A nanobody against a Vibrio alpha-carbonic anhydrase domain-containing protein

Our starting design is a 118-residue nanobody that sits across strands and loops of its target, an alpha-carbonic anhydrase domain-containing protein from Vibrio. Every structure and every change in binding here is computed, not measured.

Target sequence: MKFFIALTIAVCSFATHASQQTTLDPQTLIRVASGWSGEGMYLFTHEGHKYPGCNQSKFVIKKHHPLFSELVSMSLSAYHAKSKVALRVDGCEGNPNYSVNVVALDLVD

Starting design: EVQLVESGGGLVQAGGSLRLSCAASGFTVSTSFMGWYRQAPGKQRVVVASITSSDSIYYPDSVKGRFTISRDNAKNTVYLQMNSLKPEDTAVYYCAKISLEPKGLDHWGQGTQVTVSS

In silico complex, binder last:
């Protein structure tokens, strides 16, 4: 007589979080800041952005972004010219206070 | 301790006016980046007015000409005068101190409901 043991496997649903890049409407930089910590360069606008999971509405370009020097240069040019920038954002950076991560920047004026 | 207390919200008919107040304590309003933000149900919180420590003021196009941010330094208070109100202005309105320090925290009030009926 063979006993079949039914193993009930509890399936835990793991939500995979896909990276969701969002391009923001053009904004004017009102402040830029570097050297406060090792994570990158900070950008500030009147609008900011409330990104899910970030507890800060200011932006950061990560130091290790492949185009960090280019994004910094474009940011400085836009800041002094008062040109608008379209920021593409993806996620949060920093510890313990997470700012909105900038992955691309276009000068749009 | 930083505190921001909004008041002045309520129910108003379209075309009417409201004045929101934000009493601040634990910091000086005149040397801070202050803003008014709103959040409608199911939408993200967005800026409707901001003022810098150097008195530079911003309004998005949706409220420009209808809303006015101001401050009274003697009362350490920020105001939002809302005129020509529309049903689309219905939201919870928040006063905020936005830190311009890379590691600094933003501070938010509890919010005040504004409801504009047609």
């Amino acid at each position: 007589m063979k006993f079949f043991i039914a193993l009930t496997i509890a399936v835990c649903s793991f939500a995979t979080h896909a990276s969701q890049q969002t391009t923001l409407d053009p904004q004017t930089l009102i402040r830029v800041a570097s050297g406060w910590s090792g994570e990158g360069m900070y950008l500030f606008t009147h609008e900011g952005h409330k990104y899910p999971g970030c507890n800060q509405s200011k932006f950061v370009i990560k130091k290790h972004h492949p185009l960090f020097s280019e994004l910094v240069s474009m940011s400085l040019s836009a800041y002094h010219a008062k040109s608008k920038v379209a920021l593409r954002v993806d996620g949060c950076e920093g510890n313990p206070n997470y700012s909105v991560n900038v992955v691309a920047l276009d000068l749009v004026d | 301790e930083v505190q921001l207390v909004e008041s002045g919200g309520g129910l108003v008919q379209a075309g009417g006016s409201l004045r929101l107040s934000c009493a601040a304590s634990g910091f000086t309003v005149s040397t801070s980046f202050m803003g008014w933000y709103r959040q409608a149900p199911g939408k993200q919180r967005v800026v409707v007015a901001s003022i810098t420590s150097s008195d530079s003021i911003y309004y998005p196009d949706s409220v420009k000409g209808r809303f006015t941010i101001s401050r009274d330094n003697a009362k350490n208070t920020v105001y939002l005068q809302m005129n020509s109100l529309k049903p689309e202005d219905t939201a919870v309105y928040y006063c905020a101190k936005i830190s311009l320090e890379p590691k600094g925290l933003d501070h938010w009030g509890q919010g005040t409901q504004v409801t504009v009926s047609s």

Numbering runs sequentially along each chain, and residues are the binder's unless marked as the target's. F33 in CDR1 rests on target I30 and H46. In CDR2, S50 hydrogen-bonds to target H46, while Y58 lies against target H46 and E47. CDR3 covers target R31, W36, Y42, F44, K58 and N97, partly through backbone hydrogen bonds. Each step starts from the best design so far and is judged against it.

Let's talk about Y58->K + L105->I. It is predicted to hurt binding. The nanobody has no reliable placement, so its new contacts are unknown. Losing the ring against target H46 and E47 may matter, as may reshaping the side chain beside target N97.

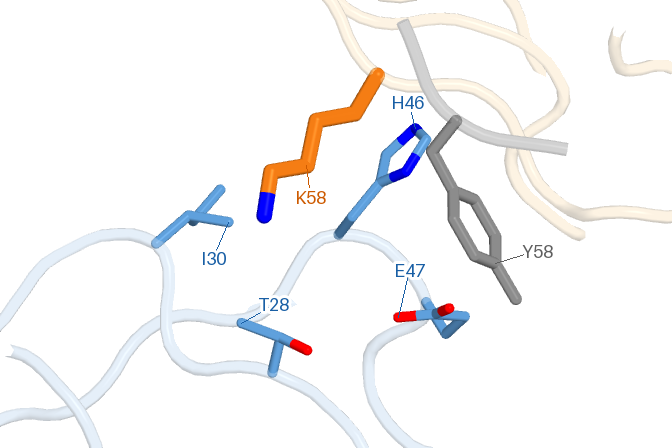
Y58->K, with the old side chain gray, the new one orange, and target T28, I30, H46 and E47 blue. Throughout, dashed lines are the polar contacts of just the one model drawn; the description keeps to bonds found in a majority of the models.

The F33->E + L100->T + L105->I variant shows reduced predicted binding. Its position is again uncertain. A charge beside hydrophobic target I30 is plausibly costly, but we cannot separate the three mutations.

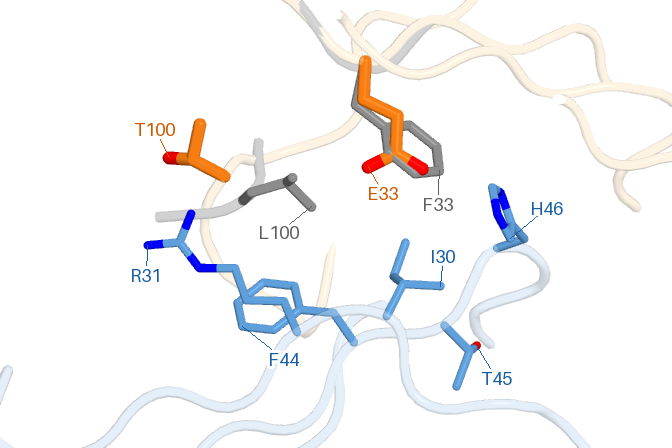
F33->E + L100->T, laid onto the earlier pose, near target I30, R31, F44 and H46.

Looking at F33->W + E101->D, the computed binding verdict is favorable. The larger ring keeps target I30 and trades target H46 for F44 and T45. Position 101 leaves target W36 and makes a backbone hydrogen bond to target K58. Broader aromatic packing may help, though either mutation could be responsible. We carry both forward.

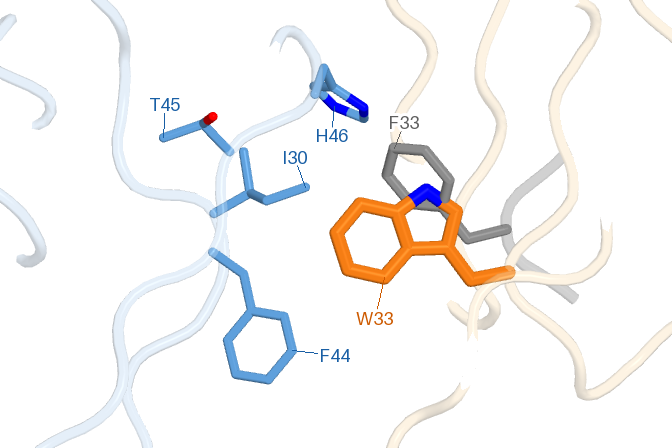
F33->W among target I30, F44, T45 and H46.

Let's talk about W33->Y + S53->R + S99->P. It is expected to hurt binding badly, and no dependable pose emerges. Tyrosine may cover target I30 and F44 less well, arginine adds bulk where serine had no steady contact, and proline could distort CDR3.

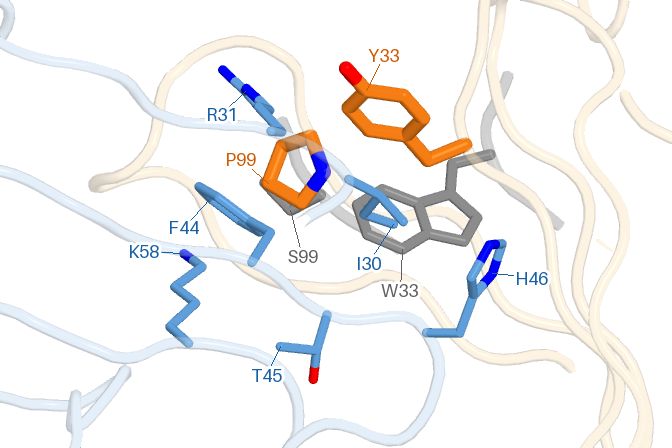
W33->Y + S99->P near target I30, F44, T45 and K58.

The L100->G variant shows greatly improved predicted binding. Leucine's packing against target R31 disappears, but the backbone hydrogen bond stays. Meanwhile P102 and D106 gain backbone hydrogen bonds to target K58 and N55, respectively, and L105 settles against target Y98. Glycine probably gives the loop room or freedom to seat itself. This becomes the best design so far.

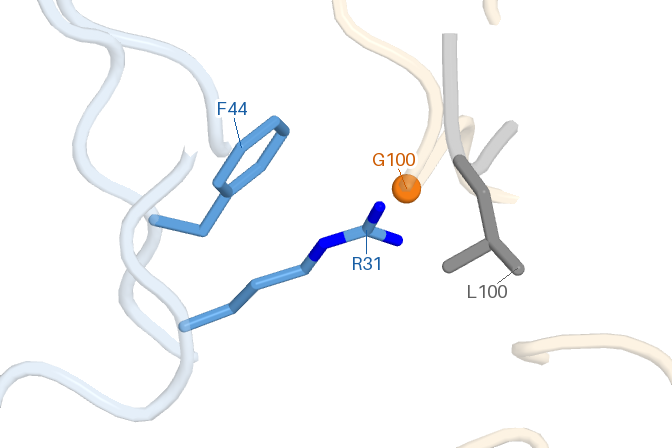
L100->G beside target R31 and F44.

Looking at S53->F, the predicted verdict is strongly unfavorable. Serine had no steady partner, phenylalanine only grazes target R31, and D101 gains contact with target W36. These contacts do not explain the loss.

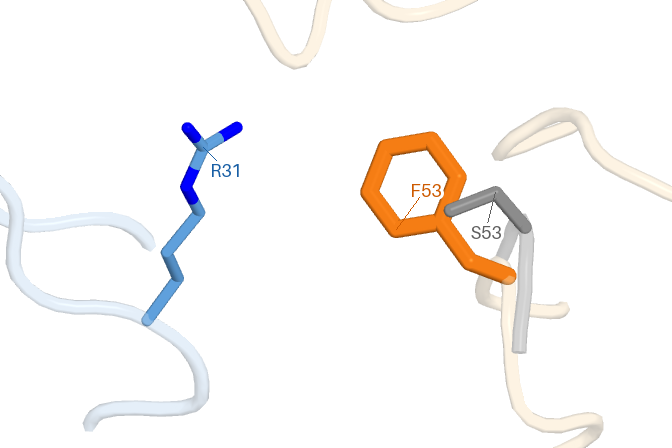
S53->F beside target R31.

Let's talk about Y58->N + G100->D + P102->F. It sharply weakens modelled binding and leaves the placement unresolved. The step removes the ring on target H46 and E47, the glycine at target R31 and the proline on target Y42. Any of these could matter.

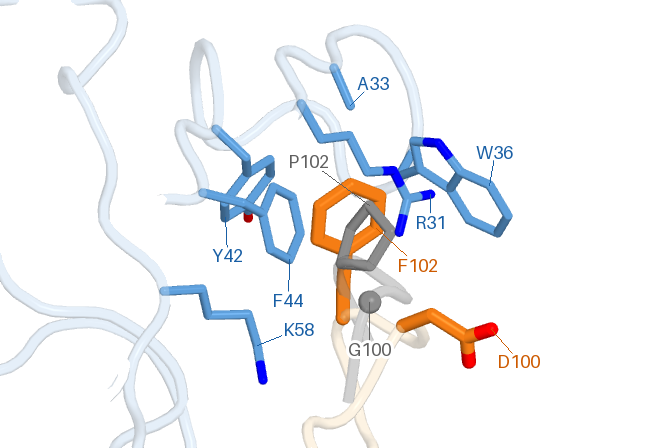
G100->D + P102->F near target R31, W36, Y42 and K58.

The G100->L + K103->P + L105->E variant shows much lower predicted binding. Leucine keeps the backbone bond to target R31, and proline, like lysine, only skims the surface. Position 105, however, loses target Y98, while G104 and D106 lose their bonds to target N55. This end of CDR3 seems to loosen.

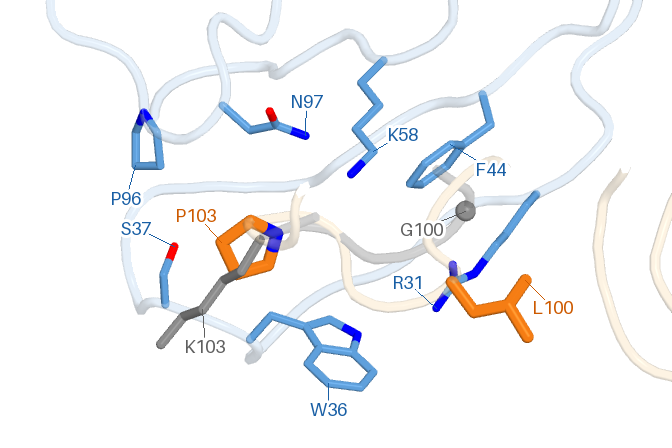
G100->L + K103->P near target R31, W36, K58 and N97.

Looking at D101->Y, the computed verdict is unfavorable. Tyrosine keeps the backbone bond to target K58 and adds packing against target W36, so the contacts offer no explanation. An extra contact need not be an improvement.

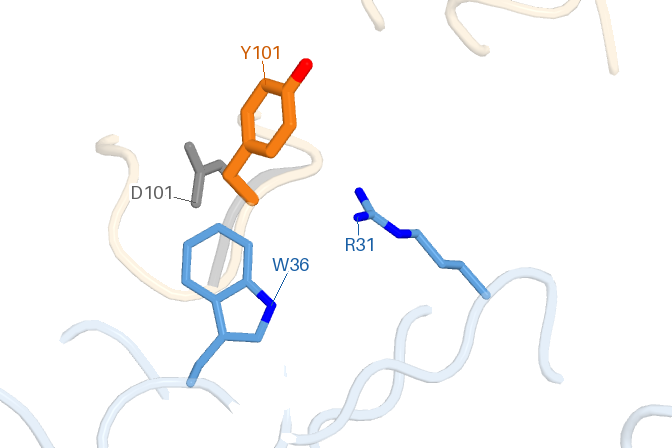
D101->Y beside target R31 and W36.

Let's talk about Y58->A + G104->A. It is predicted to hurt binding severely. A58 still touches target H46 but loses both packing and a hydrogen bond with target E47. A104 retains the backbone bonds to target N55 and K58, although neighboring bonds rearrange. Position 58 is the likelier culprit, but this step cannot prove it.

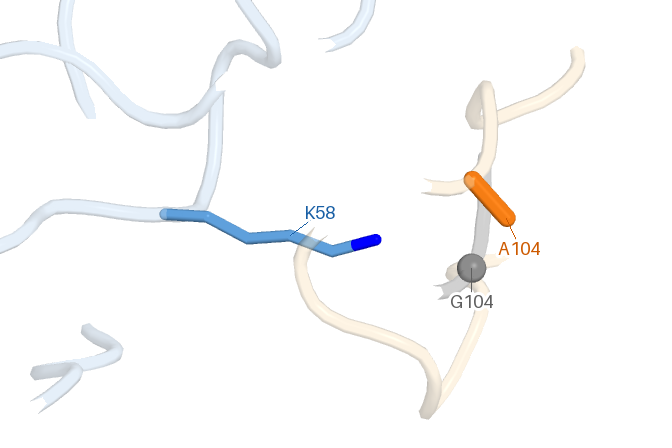
G104->A beside target K58.

The Y58->S variant shows greatly reduced predicted binding. Serine likewise keeps target H46 and loses target E47, and P102 loses its backbone bond to target K58. With the position isolated, we can infer that tyrosine's reach matters: its ring spans both residues and carries a hydroxyl out to the glutamate.

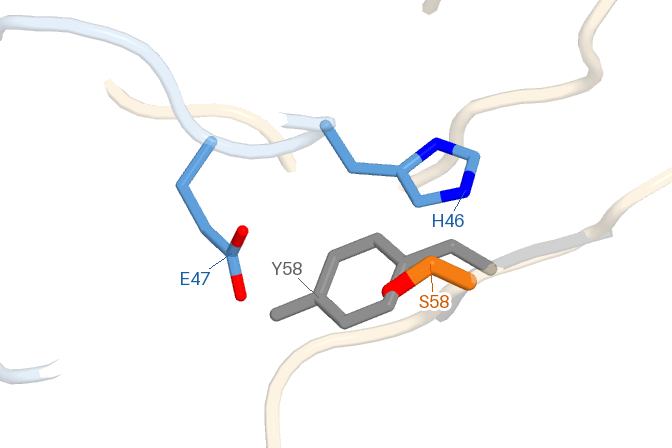
Y58->S beside target H46 and E47.

Looking at T52->Y + K103->S + G104->E, the predicted verdict is favorable. Where threonine only brushed the surface, Y52 lies against target I30 and R31. Position 103 remains a light contact, E104 preserves the backbone bonds to target N55 and K58, and D106 gains a salt bridge with target K58. The new ring may help, as may a more negative loop near that lysine. We carry all three forward.

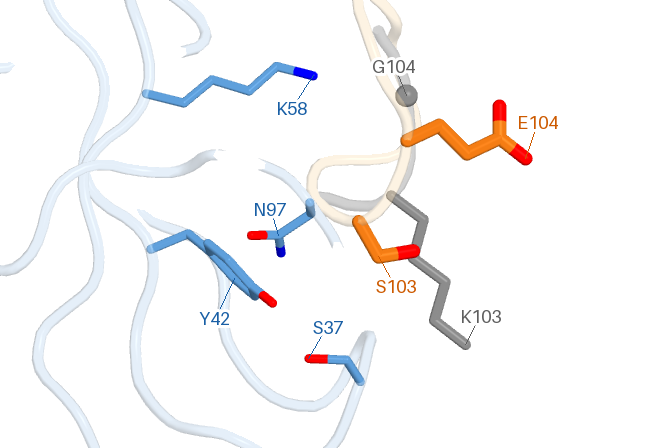
K103->S + G104->E near target S37, Y42, K58 and N97.

Let's talk about I57->T + D101->P + S103->D. It is expected to weaken binding greatly, and the pose cannot be trusted. I57 and S103 made only glancing contacts, whereas D101 rested on target W36. Proline there might bend CDR3 out of shape, though the cause is not isolated.

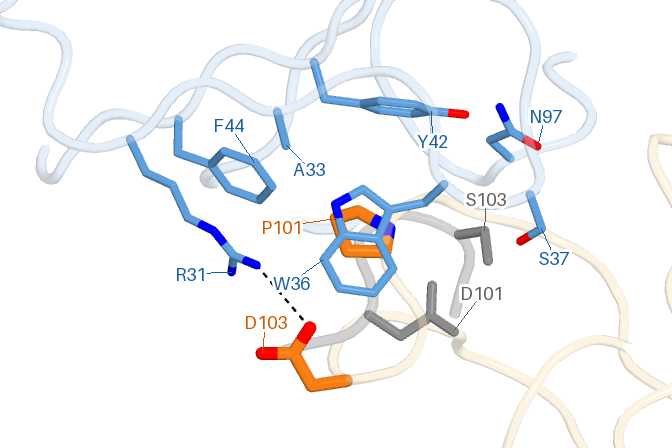
D101->P + S103->D near target W36, S37, Y42 and N97.

The Y52->E + D101->Y + L105->D variant shows far weaker computed binding. Position 101 stays on target W36, but E52 gives up the packing on target I30 and R31, and D105 loses target Y98. Carboxylates are probably poor substitutes where nonpolar surface made the contact.

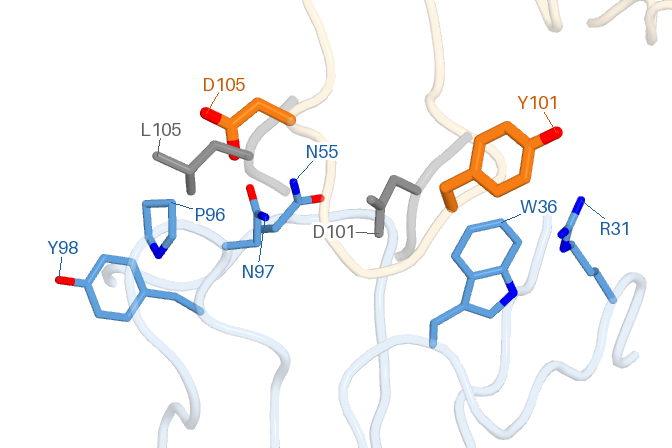
D101->Y + L105->D near target W36, N55, N97 and Y98.

Looking at L105->V, the modelled verdict is strongly unfavorable. Leucine lay against target Y98, and with valine the nanobody has no convincing placement. Being hydrophobic is apparently not enough: the shorter, beta-branched side chain may fall short of the ring or strain the loop.

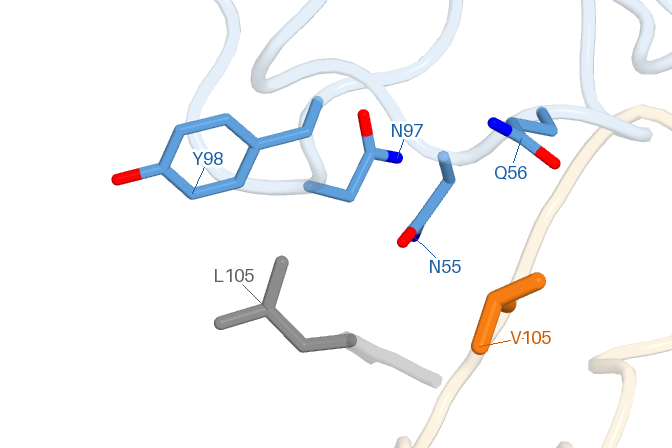
L105->V, laid onto the earlier pose, near target N55, Q56, N97 and Y98.

Let's talk about W33->F + S103->H. It is predicted to hurt binding. Tryptophan touched target I30, F44, T45 and S57, and phenylalanine keeps only the isoleucine. Histidine gains packing on target S37, while P102 loses target F44. The smaller ring is a plausible cause, though histidine may contribute.

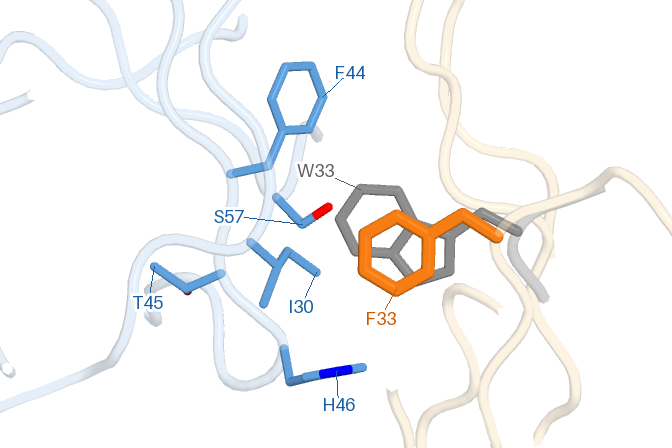
W33->F among target I30, F44, T45 and S57.

The S56->T + P102->A variant shows sharply reduced predicted binding. Threonine loses serine's hydrogen bond to target H46. Alanine keeps target W36 but leaves target Y42 and F44, and its backbone bond moves from target N97 to K58. Either the lost polar contact or the lost proline ring could account for the drop.

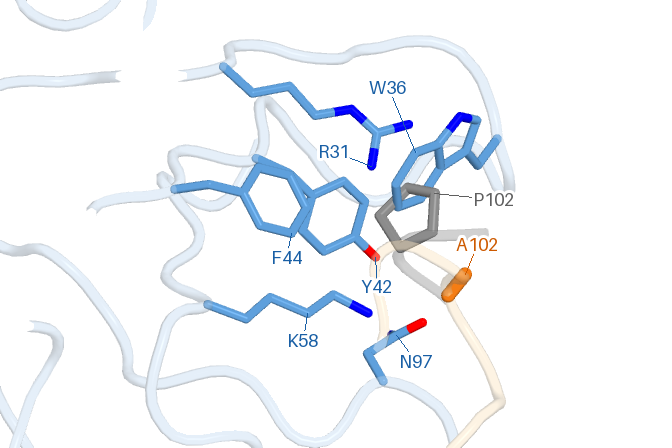
P102->A near target W36, Y42, F44, K58 and N97.

The best design overall comes from step 12 and carries F33->W + T52->Y + L100->G + E101->D + K103->S + G104->E. It is predicted to bind far better than the start, with a confidently modelled interface.

Final design: EVQLVESGGGLVQAGGSLRLSCAASGFTVSTSWMGWYRQAPGKQRVVVASIYSSDSIYYPDSVKGRFTISRDNAKNTVYLQMNSLKPEDTAVYYCAKISGDPSELDHWGQGTQVTVSS

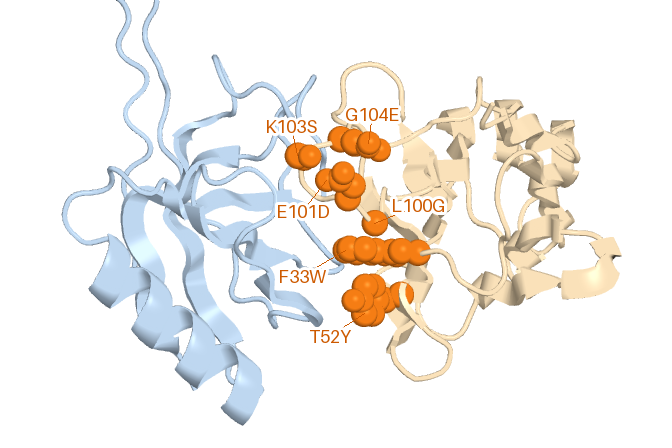
The final complex, with the target pale blue, the binder pale orange and side chains that differ from the start as orange spheres.

So what does this target want? The predictions favor large aromatics in CDR1 and CDR2: W33 over target I30, F44 and T45, Y52 against target I30 and R31, and Y58 across target H46 and E47. Of these, only position 58 is tested alone. Nearby, the small polar S50 and S56 hydrogen-bond to target H46, and framework residues meet target E47, K50 and Q56.

In CDR3, the clearest preferences are glycine at 100, bonding to target R31 through its backbone, and leucine at 105, reaching target Y98. The favored loop also sets P102 among target W36, Y42 and F44, and holds target N55 and K58 through backbone bonds and the D106 salt bridge. The predictions argue against shortening 58 or 105, and against phenylalanine at 53, leucine at 100 or tyrosine at 101. More tentatively, since these appear only in combinations, they disfavor new prolines in CDR3 and acidic side chains at 33, 52 or 105.